Designing a nanobody against ICEBs1 excisionase

The target is ICEBs1 excisionase from Bacillales, with this sequence: MSNTRHFYDAKDVSLILGVSERTAYYRIQEMNKELKSKGYYAEQGKIPKLYFHEKYPFIPKSEEAISK

The starting nanobody, numbered sequentially rather than by an antibody scheme, is: EVQLVESGGGLVQPGGSLRLSCAASGFTSSAGYVAWFRQAPGKEREGVSGIFPGSGSTYYADSVKGRFTISSDNAKNTVYLQMNSLRPEDTAVYYCARYSYSSSSSGGSTITVYWGKGTLVTVSS

This is the structural model for those sequences.
């Protein structure tokens, strides 16, 4: 399976939050810094979808939106 | 052509009220989720309120709970934000965002977002 199923990249985050891709990359970088500090793997330029939605609970994840 | 058009912004005194509208046209199905965001000059865009039009479930940022109410008129494909007890810190451009969710055998689930152009709210005496 592709890692893109479980991760958002800067383009995705830019669209979801309505910010520039540059700002989105910076926010991914900040979230990944937090993941690393908790002992989790963090890949540059990507953020796990589940962690993104933990940090942005205002934006529903796909399973919530589809069920509603 | 799909369109999202915000309206209802303007100049209002502290303590006043405004009602914003987000009218969708050209979409072939109901939105999965509709949200209001706002952005003050020099600040980052932030979420304000959201609604699932299908179930009526709602979300509010802590800073607006009890003052703002989001609602949906599904027959008109329109989402409203009633803003009461307005404060100077509510001054911002307010944006509507329409979220659609889909599944794909090749990429898993996806999020598609349409953004409106924004409507200015100024709270000042």

Every structure and outcome here comes from computational prediction, not from experiment.

We begin with glutamate in place of Tyr59, in the binder's CDR2. Predicted affinity is much lower, and the model cannot settle on a bound arrangement. The tyrosine only grazes the target's Phe58, Glu64 and Lys68, so lost contacts hardly explain this. A negative charge may be unwelcome beside a phenyl ring and another glutamate. We keep the starting design.

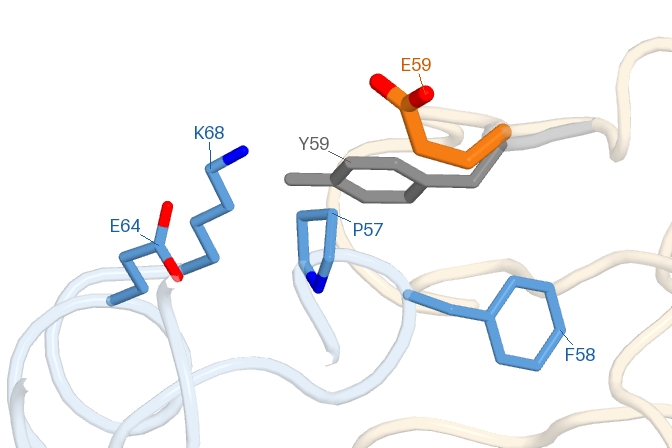
Glutamate in place of Tyr59, laid onto the earlier pose near the target's Phe58, Glu64 and Lys68, with the old side chain gray, the new one orange and target residues blue. These views use one predicted model apiece and draw its polar contacts as dashes; the text counts only contacts that most of the models share.

The next step puts arginine in place of Gly54, also in CDR2. The modelled interaction gets stronger. Glycine makes no lasting contact, whereas arginine hydrogen-bonds to the backbone of the target's Ile66 and lies against Lys68. The neighboring binder residue Ser55 also gains hydrogen bonds to Lys68. A long side chain with a hydrogen-bonding tip seems to bring the target's C-terminal end within reach. We carry Arg54 forward.

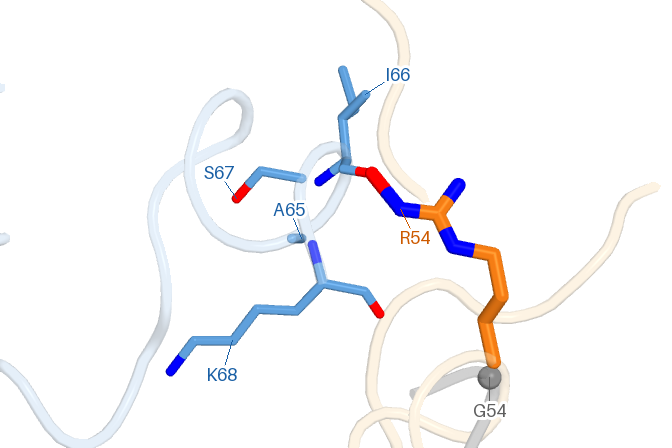
Arginine in place of Gly54, with target residues Ala65 through Lys68.

Moving to CDR3, we try tyrosine in place of Ser109 and isoleucine in place of Thr110. Predicted affinity is higher. The serine's hydrogen bonds to the target's Lys49 and Ser62 give way to a ring resting on Ser62, Glu63 and Ile66. Position 110 goes from brushing Ser62 to having no steady partner. The ring's broader surface is a plausible source of the gain, though we cannot separate the two mutations. Both join the best design so far.

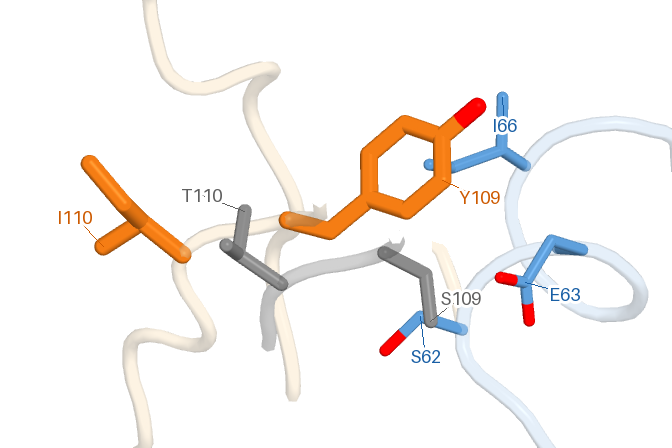
Tyrosine in place of Ser109 and isoleucine in place of Thr110, with the target's Ser62, Glu63 and Ile66.

Now take serine in place of Ala31, in CDR1, and alanine in place of Thr112, in CDR3. The pair is predicted to be harmful. Neither position holds the target before or after, so direct contacts offer no explanation. The binder does shift, gaining some CDR3 contacts while Arg54 and Ser55 lose theirs with the target's Lys68. We set this variant aside.

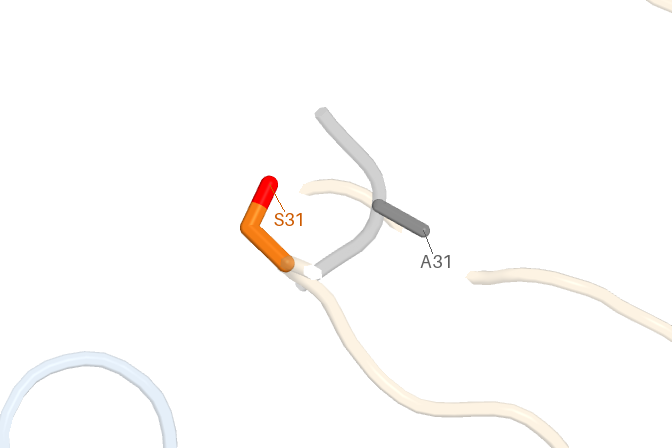
Serine in place of Ala31, with no target residue near enough to draw.

Next come asparagine in place of Arg54, valine in place of Ile111 and leucine in place of Val113. The modelled interaction gets much weaker, with no reliable pose. In the best design so far, Arg54 lies against the target's Lys68, Ile111 against Tyr8 and Ile16, and Val113 against Leu15. Asparagine shortens the first reach, and the other mutations reshape a hydrophobic contact. Any of them could be responsible, and none is kept.

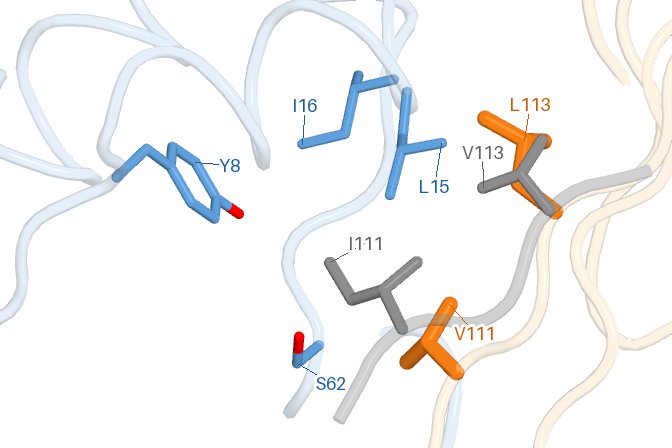
Leucine in place of Val113 and valine in place of Ile111, with the target's Tyr8, Leu15, Ile16 and Ser62.

What about valine in place of Tyr33, in CDR1, with arginine in place of Ile111? Predicted affinity falls sharply, and no convincing complex emerges. Tyr33 hydrogen-bonds to the backbone of the target's Phe58 and rests on Pro60, and valine has neither the hydroxyl nor the ring for that. Arginine, meanwhile, brings a charge to a spot facing the target's Tyr8 and Ile16. Both may cost something, and we drop them.

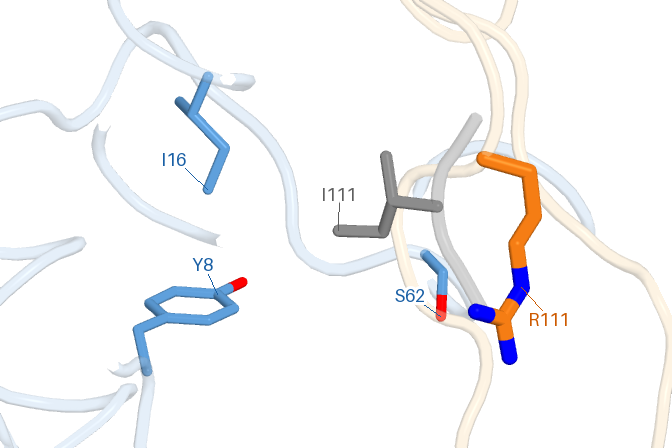
Arginine in place of Ile111, with the target's Tyr8, Ile16 and Ser62.

The following step combines lysine in place of Ser57, in CDR2, with aspartate in place of Ser100 and alanine in place of Thr112, in CDR3. Together they are predicted to be helpful. Their own contacts say little about why: position 57 trades a glancing touch on the target's Lys68 for one on Glu63, position 100 still has no steady partner, and Ala112 just brushes Met1.

The binder shifts, however. Its Phe52 leaves the target's Glu64, Ala65 and Lys68 and picks up Ser62 and Glu63, while Tyr109 now sits against Lys49, Leu50, His53 and Lys61. The benefit may lie in this new seating. Ala112 also appeared in a weaker variant, so we cannot call it good or bad alone. All three mutations go forward.

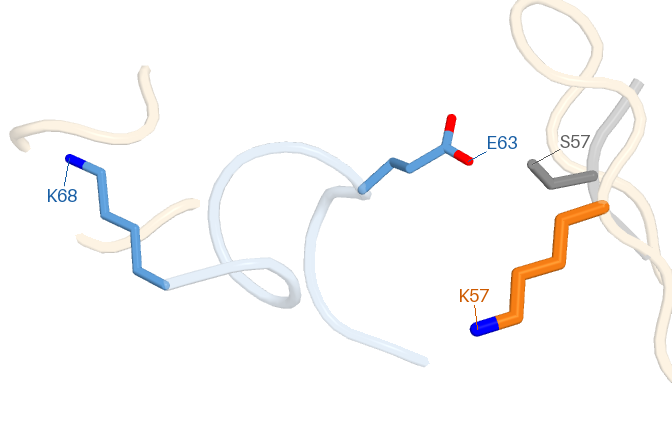
Lysine in place of Ser57, with the target's Glu63 and Lys68.

We then change three CDR3 rings, with tryptophan in place of Tyr99, glycine in place of Tyr101 and leucine in place of Tyr109. Predicted affinity is far lower, and the model finds no dependable pose. Tyr99 hydrogen-bonds to the backbone of the target's Ile16 and contacts Ile16 and Ile59. Tyr101 bonds to the backbone of Pro60 and covers Pro60 through Ser62. Enlarging one ring, deleting another and making the third aliphatic probably disturbs too much at once. The tyrosines stay.

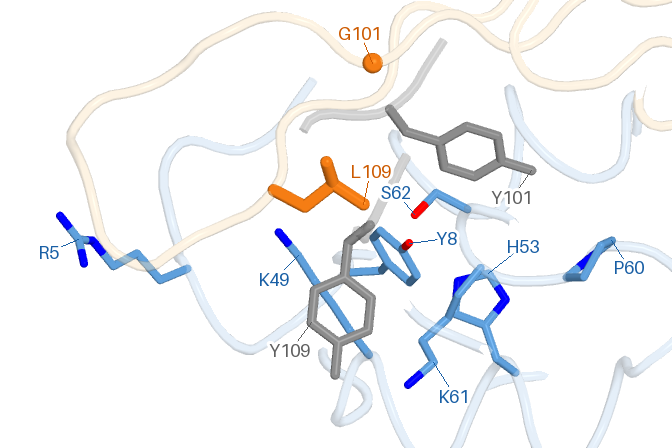
Leucine in place of Tyr109 and glycine in place of Tyr101, laid onto the earlier pose near the target's Lys49, His53, Pro60 and Lys61.

Another step puts lysine in place of Tyr101 and arginine in place of Tyr109. This is predicted to be very harmful. The binder moves, Lys101 contacts only the target's Glu63, and Arg109 finds no stable partner. Flexible, charged chains seem poor substitutes for flat rings here, especially with the target's Lys49 and Lys61 nearby. Neither is retained.

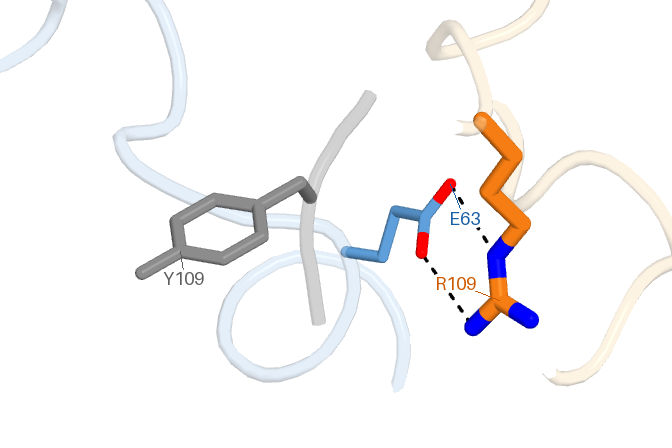
Arginine in place of Tyr109, with the old binder laid onto the new pose and the target's Glu63 drawn.

Now a single mutation, aspartate in place of Tyr33. The modelled interaction becomes far weaker. The hydrogen bond to the backbone of the target's Phe58 disappears, and Pro60 is scarcely touched. The binder's Phe52 also loses Ser62, Glu63 and Ile66. Here we can attribute the loss to one position, which likely needs the reach and surface that both aspartate and valine lack. We keep Tyr33.

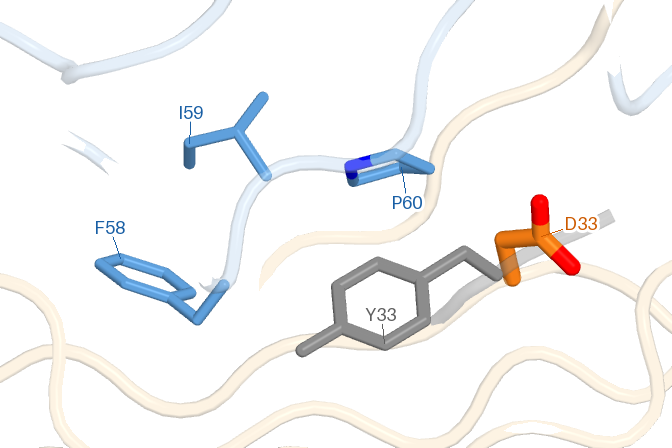
Aspartate in place of Tyr33, with the target's Phe58, Ile59 and Pro60.

Consider threonine in place of Val34, in CDR1, with glycine in place of Tyr109 and serine in place of Ile110. Predicted affinity drops steeply, and the binder shifts. Position 34 has no steady contact either way, but Gly109 is left merely grazing the target's Lys49. Ile110, which by now has a backbone hydrogen bond to the target's Tyr8 and leans on Ile16 and His53, passes none of this to serine. Losing two bulky neighbors is the likely cost, and the variant is discarded.

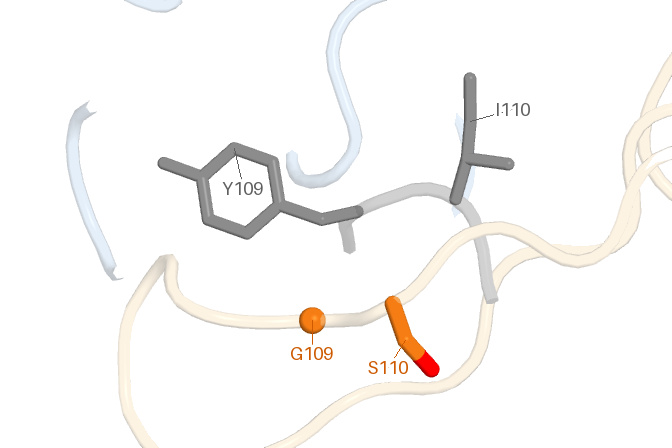
Glycine in place of Tyr109 and serine in place of Ile110, with the old binder laid onto the new pose and no target residue near enough to draw.

We next try arginine in place of Tyr99, aspartate in place of Gly108 and glycine in place of Tyr109. The modelled interaction is much weaker. Arg99 preserves the hydrogen bond to the target's Ile16 and the contact with Ile59, but no longer nestles against Ile16. Asp108 touches Ala65 and loses the glycine's backbone-to-backbone bond with Ser62. Gly109 only skims Tyr8 and Lys49. With losses at all three positions, we cannot single one out, and we keep none.

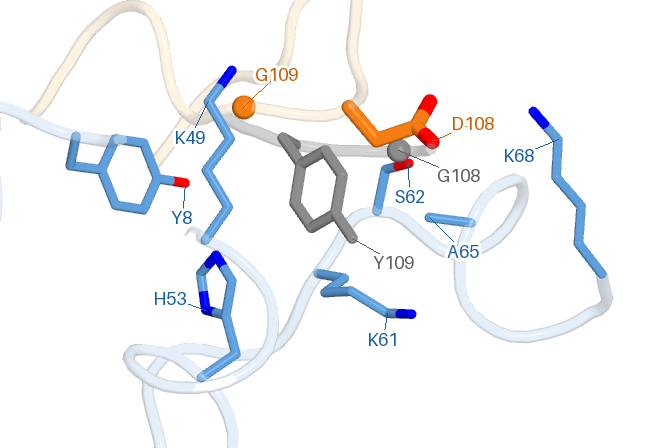
Glycine in place of Tyr109 and aspartate in place of Gly108, with target residues including Tyr8, Lys49, Ser62 and Ala65.

Staying in CDR3, we put aspartate in place of Ser104, tryptophan in place of Tyr109 and leucine in place of Val113. The set is predicted to be strongly harmful. Trp109 and Leu113 keep their predecessors' partners, but Asp104 loses the target's Glu64, perhaps through charge repulsion. The binder's Gly108 and Ile110 also lose their backbone bonds to the target's Ser62 and Tyr8, suggesting that the loop fits less well. The best design so far stands.

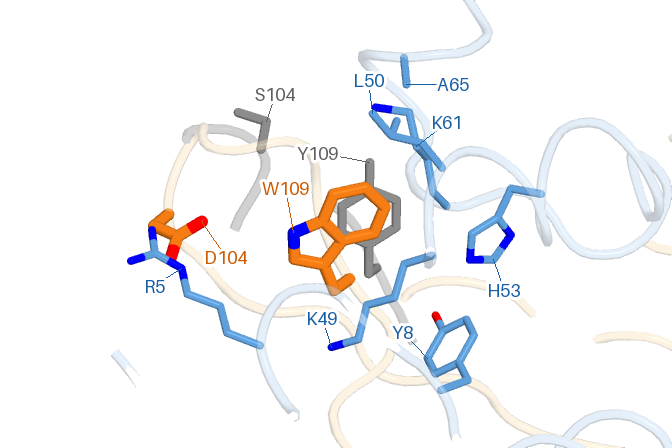
Tryptophan in place of Tyr109 and aspartate in place of Ser104, with target residues including Lys49, Leu50, His53 and Lys61.

Then come aspartate in place of Tyr99 and leucine in place of Gly108. Predicted affinity is much lower, with no trustworthy pose. Aspartate puts a short, charged group where a ring met the target's Ile16 and Ile59. Leucine may crowd the place where the binder's backbone bonds to the target's Ser62. We leave both behind.

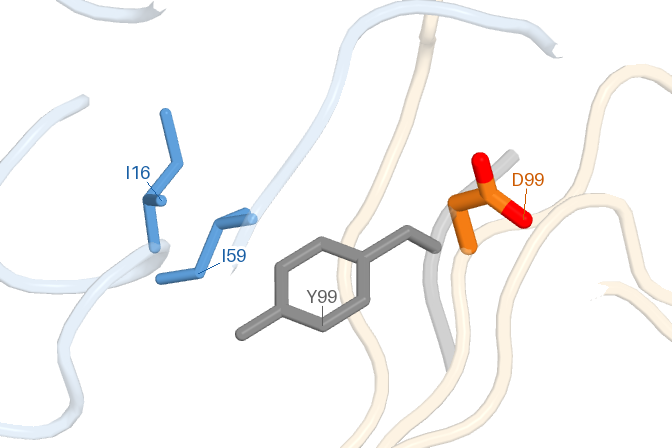
Aspartate in place of Tyr99, laid onto the earlier pose beside the target's Ile16 and Ile59.

This step brings leucine in place of Phe52, phenylalanine in place of Tyr101 and lysine in place of Val113. The modelled interaction weakens greatly, and the binder's placement becomes uncertain. Phe52 spans the target's Pro60, Ser62, Glu63 and Ile66, which leucine may be too small to do. Phe101 lacks the hydroxyl that presumably bonds to Pro60, and Lys113 brings a charge toward Leu15 and Ile16. Each is a possible cause, and none goes forward.

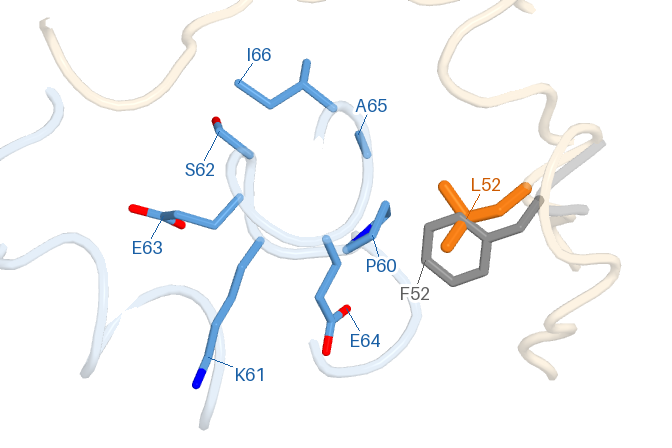
Leucine in place of Phe52, with target residues Pro60 through Ile66.

We return to CDR2 with phenylalanine in place of Tyr59. This is predicted to be harmless, leaving things about the same. In the current pose, either ring rests on the target's Phe58 and Pro60. Taken with the earlier glutamate result, this suggests that the ring matters and the hydroxyl is dispensable. With no clear gain, Tyr59 stays.

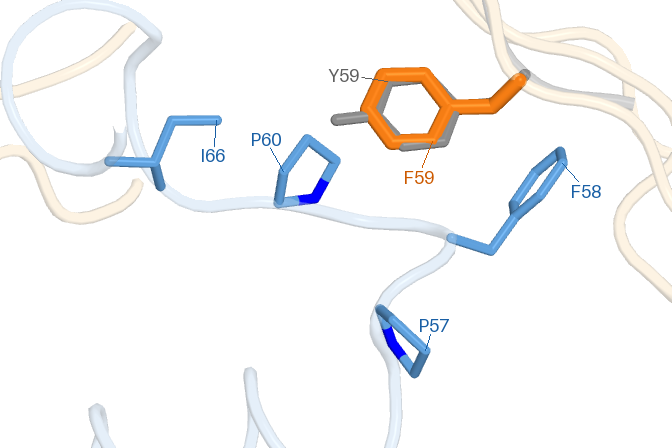
Phenylalanine in place of Tyr59, with the target's Pro57, Phe58, Pro60 and Ile66.

The best design overall carries Arg54, Lys57, Asp100, Tyr109, Ile110 and Ala112. Its predicted affinity is far higher than at the start, and its interface is modelled with confidence. Its sequence is: EVQLVESGGGLVQPGGSLRLSCAASGFTSSAGYVAWFRQAPGKEREGVSGIFPRSGKTYYADSVKGRFTISSDNAKNTVYLQMNSLRPEDTAVYYCARYDYSSSSSGGYIIAVYWGKGTLVTVSS

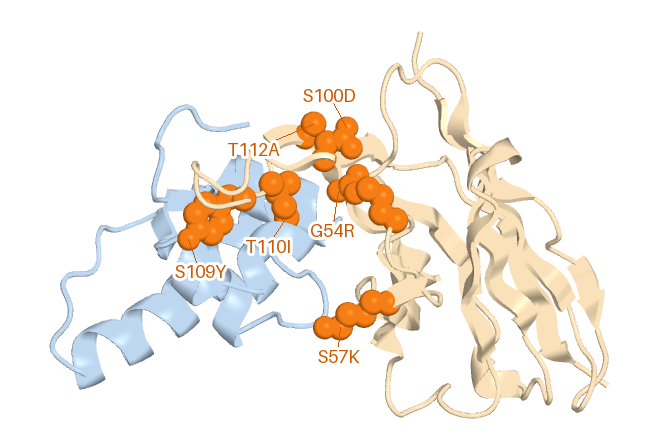
The whole final complex, with the target pale blue, the binder pale orange and side chains that differ from the start as orange spheres.

So what does this target want? Around its Phe58 to Ser62 loop, the predictions favor aromatic binder residues: tyrosines at 33 and 101 that also bond to the target's backbone, phenylalanine at 52, and either ring at 59. Around the target's Leu15 to Gly18, they favor a largely hydrophobic face made of the binder's Tyr99, Ile110 and Val113, with the untested framework residue Trp115 alongside. Tyr109 covers the target's Lys49, Leu50, His53 and Lys61, and Gly108 allows a backbone bond to Ser62. Charge is favored where it has a partner: the binder's Arg54 ends up paired with the target's Glu64, and its framework Glu44 with Arg27.

The predictions argue against shrinking the contact rings, putting charges on hydrophobic surfaces, or crowding the CDR3 backbone. That advice is firmest at binder positions 33, 54 and 59, which were changed alone. Elsewhere, it is inferred from mutations made together or from the modelled contacts.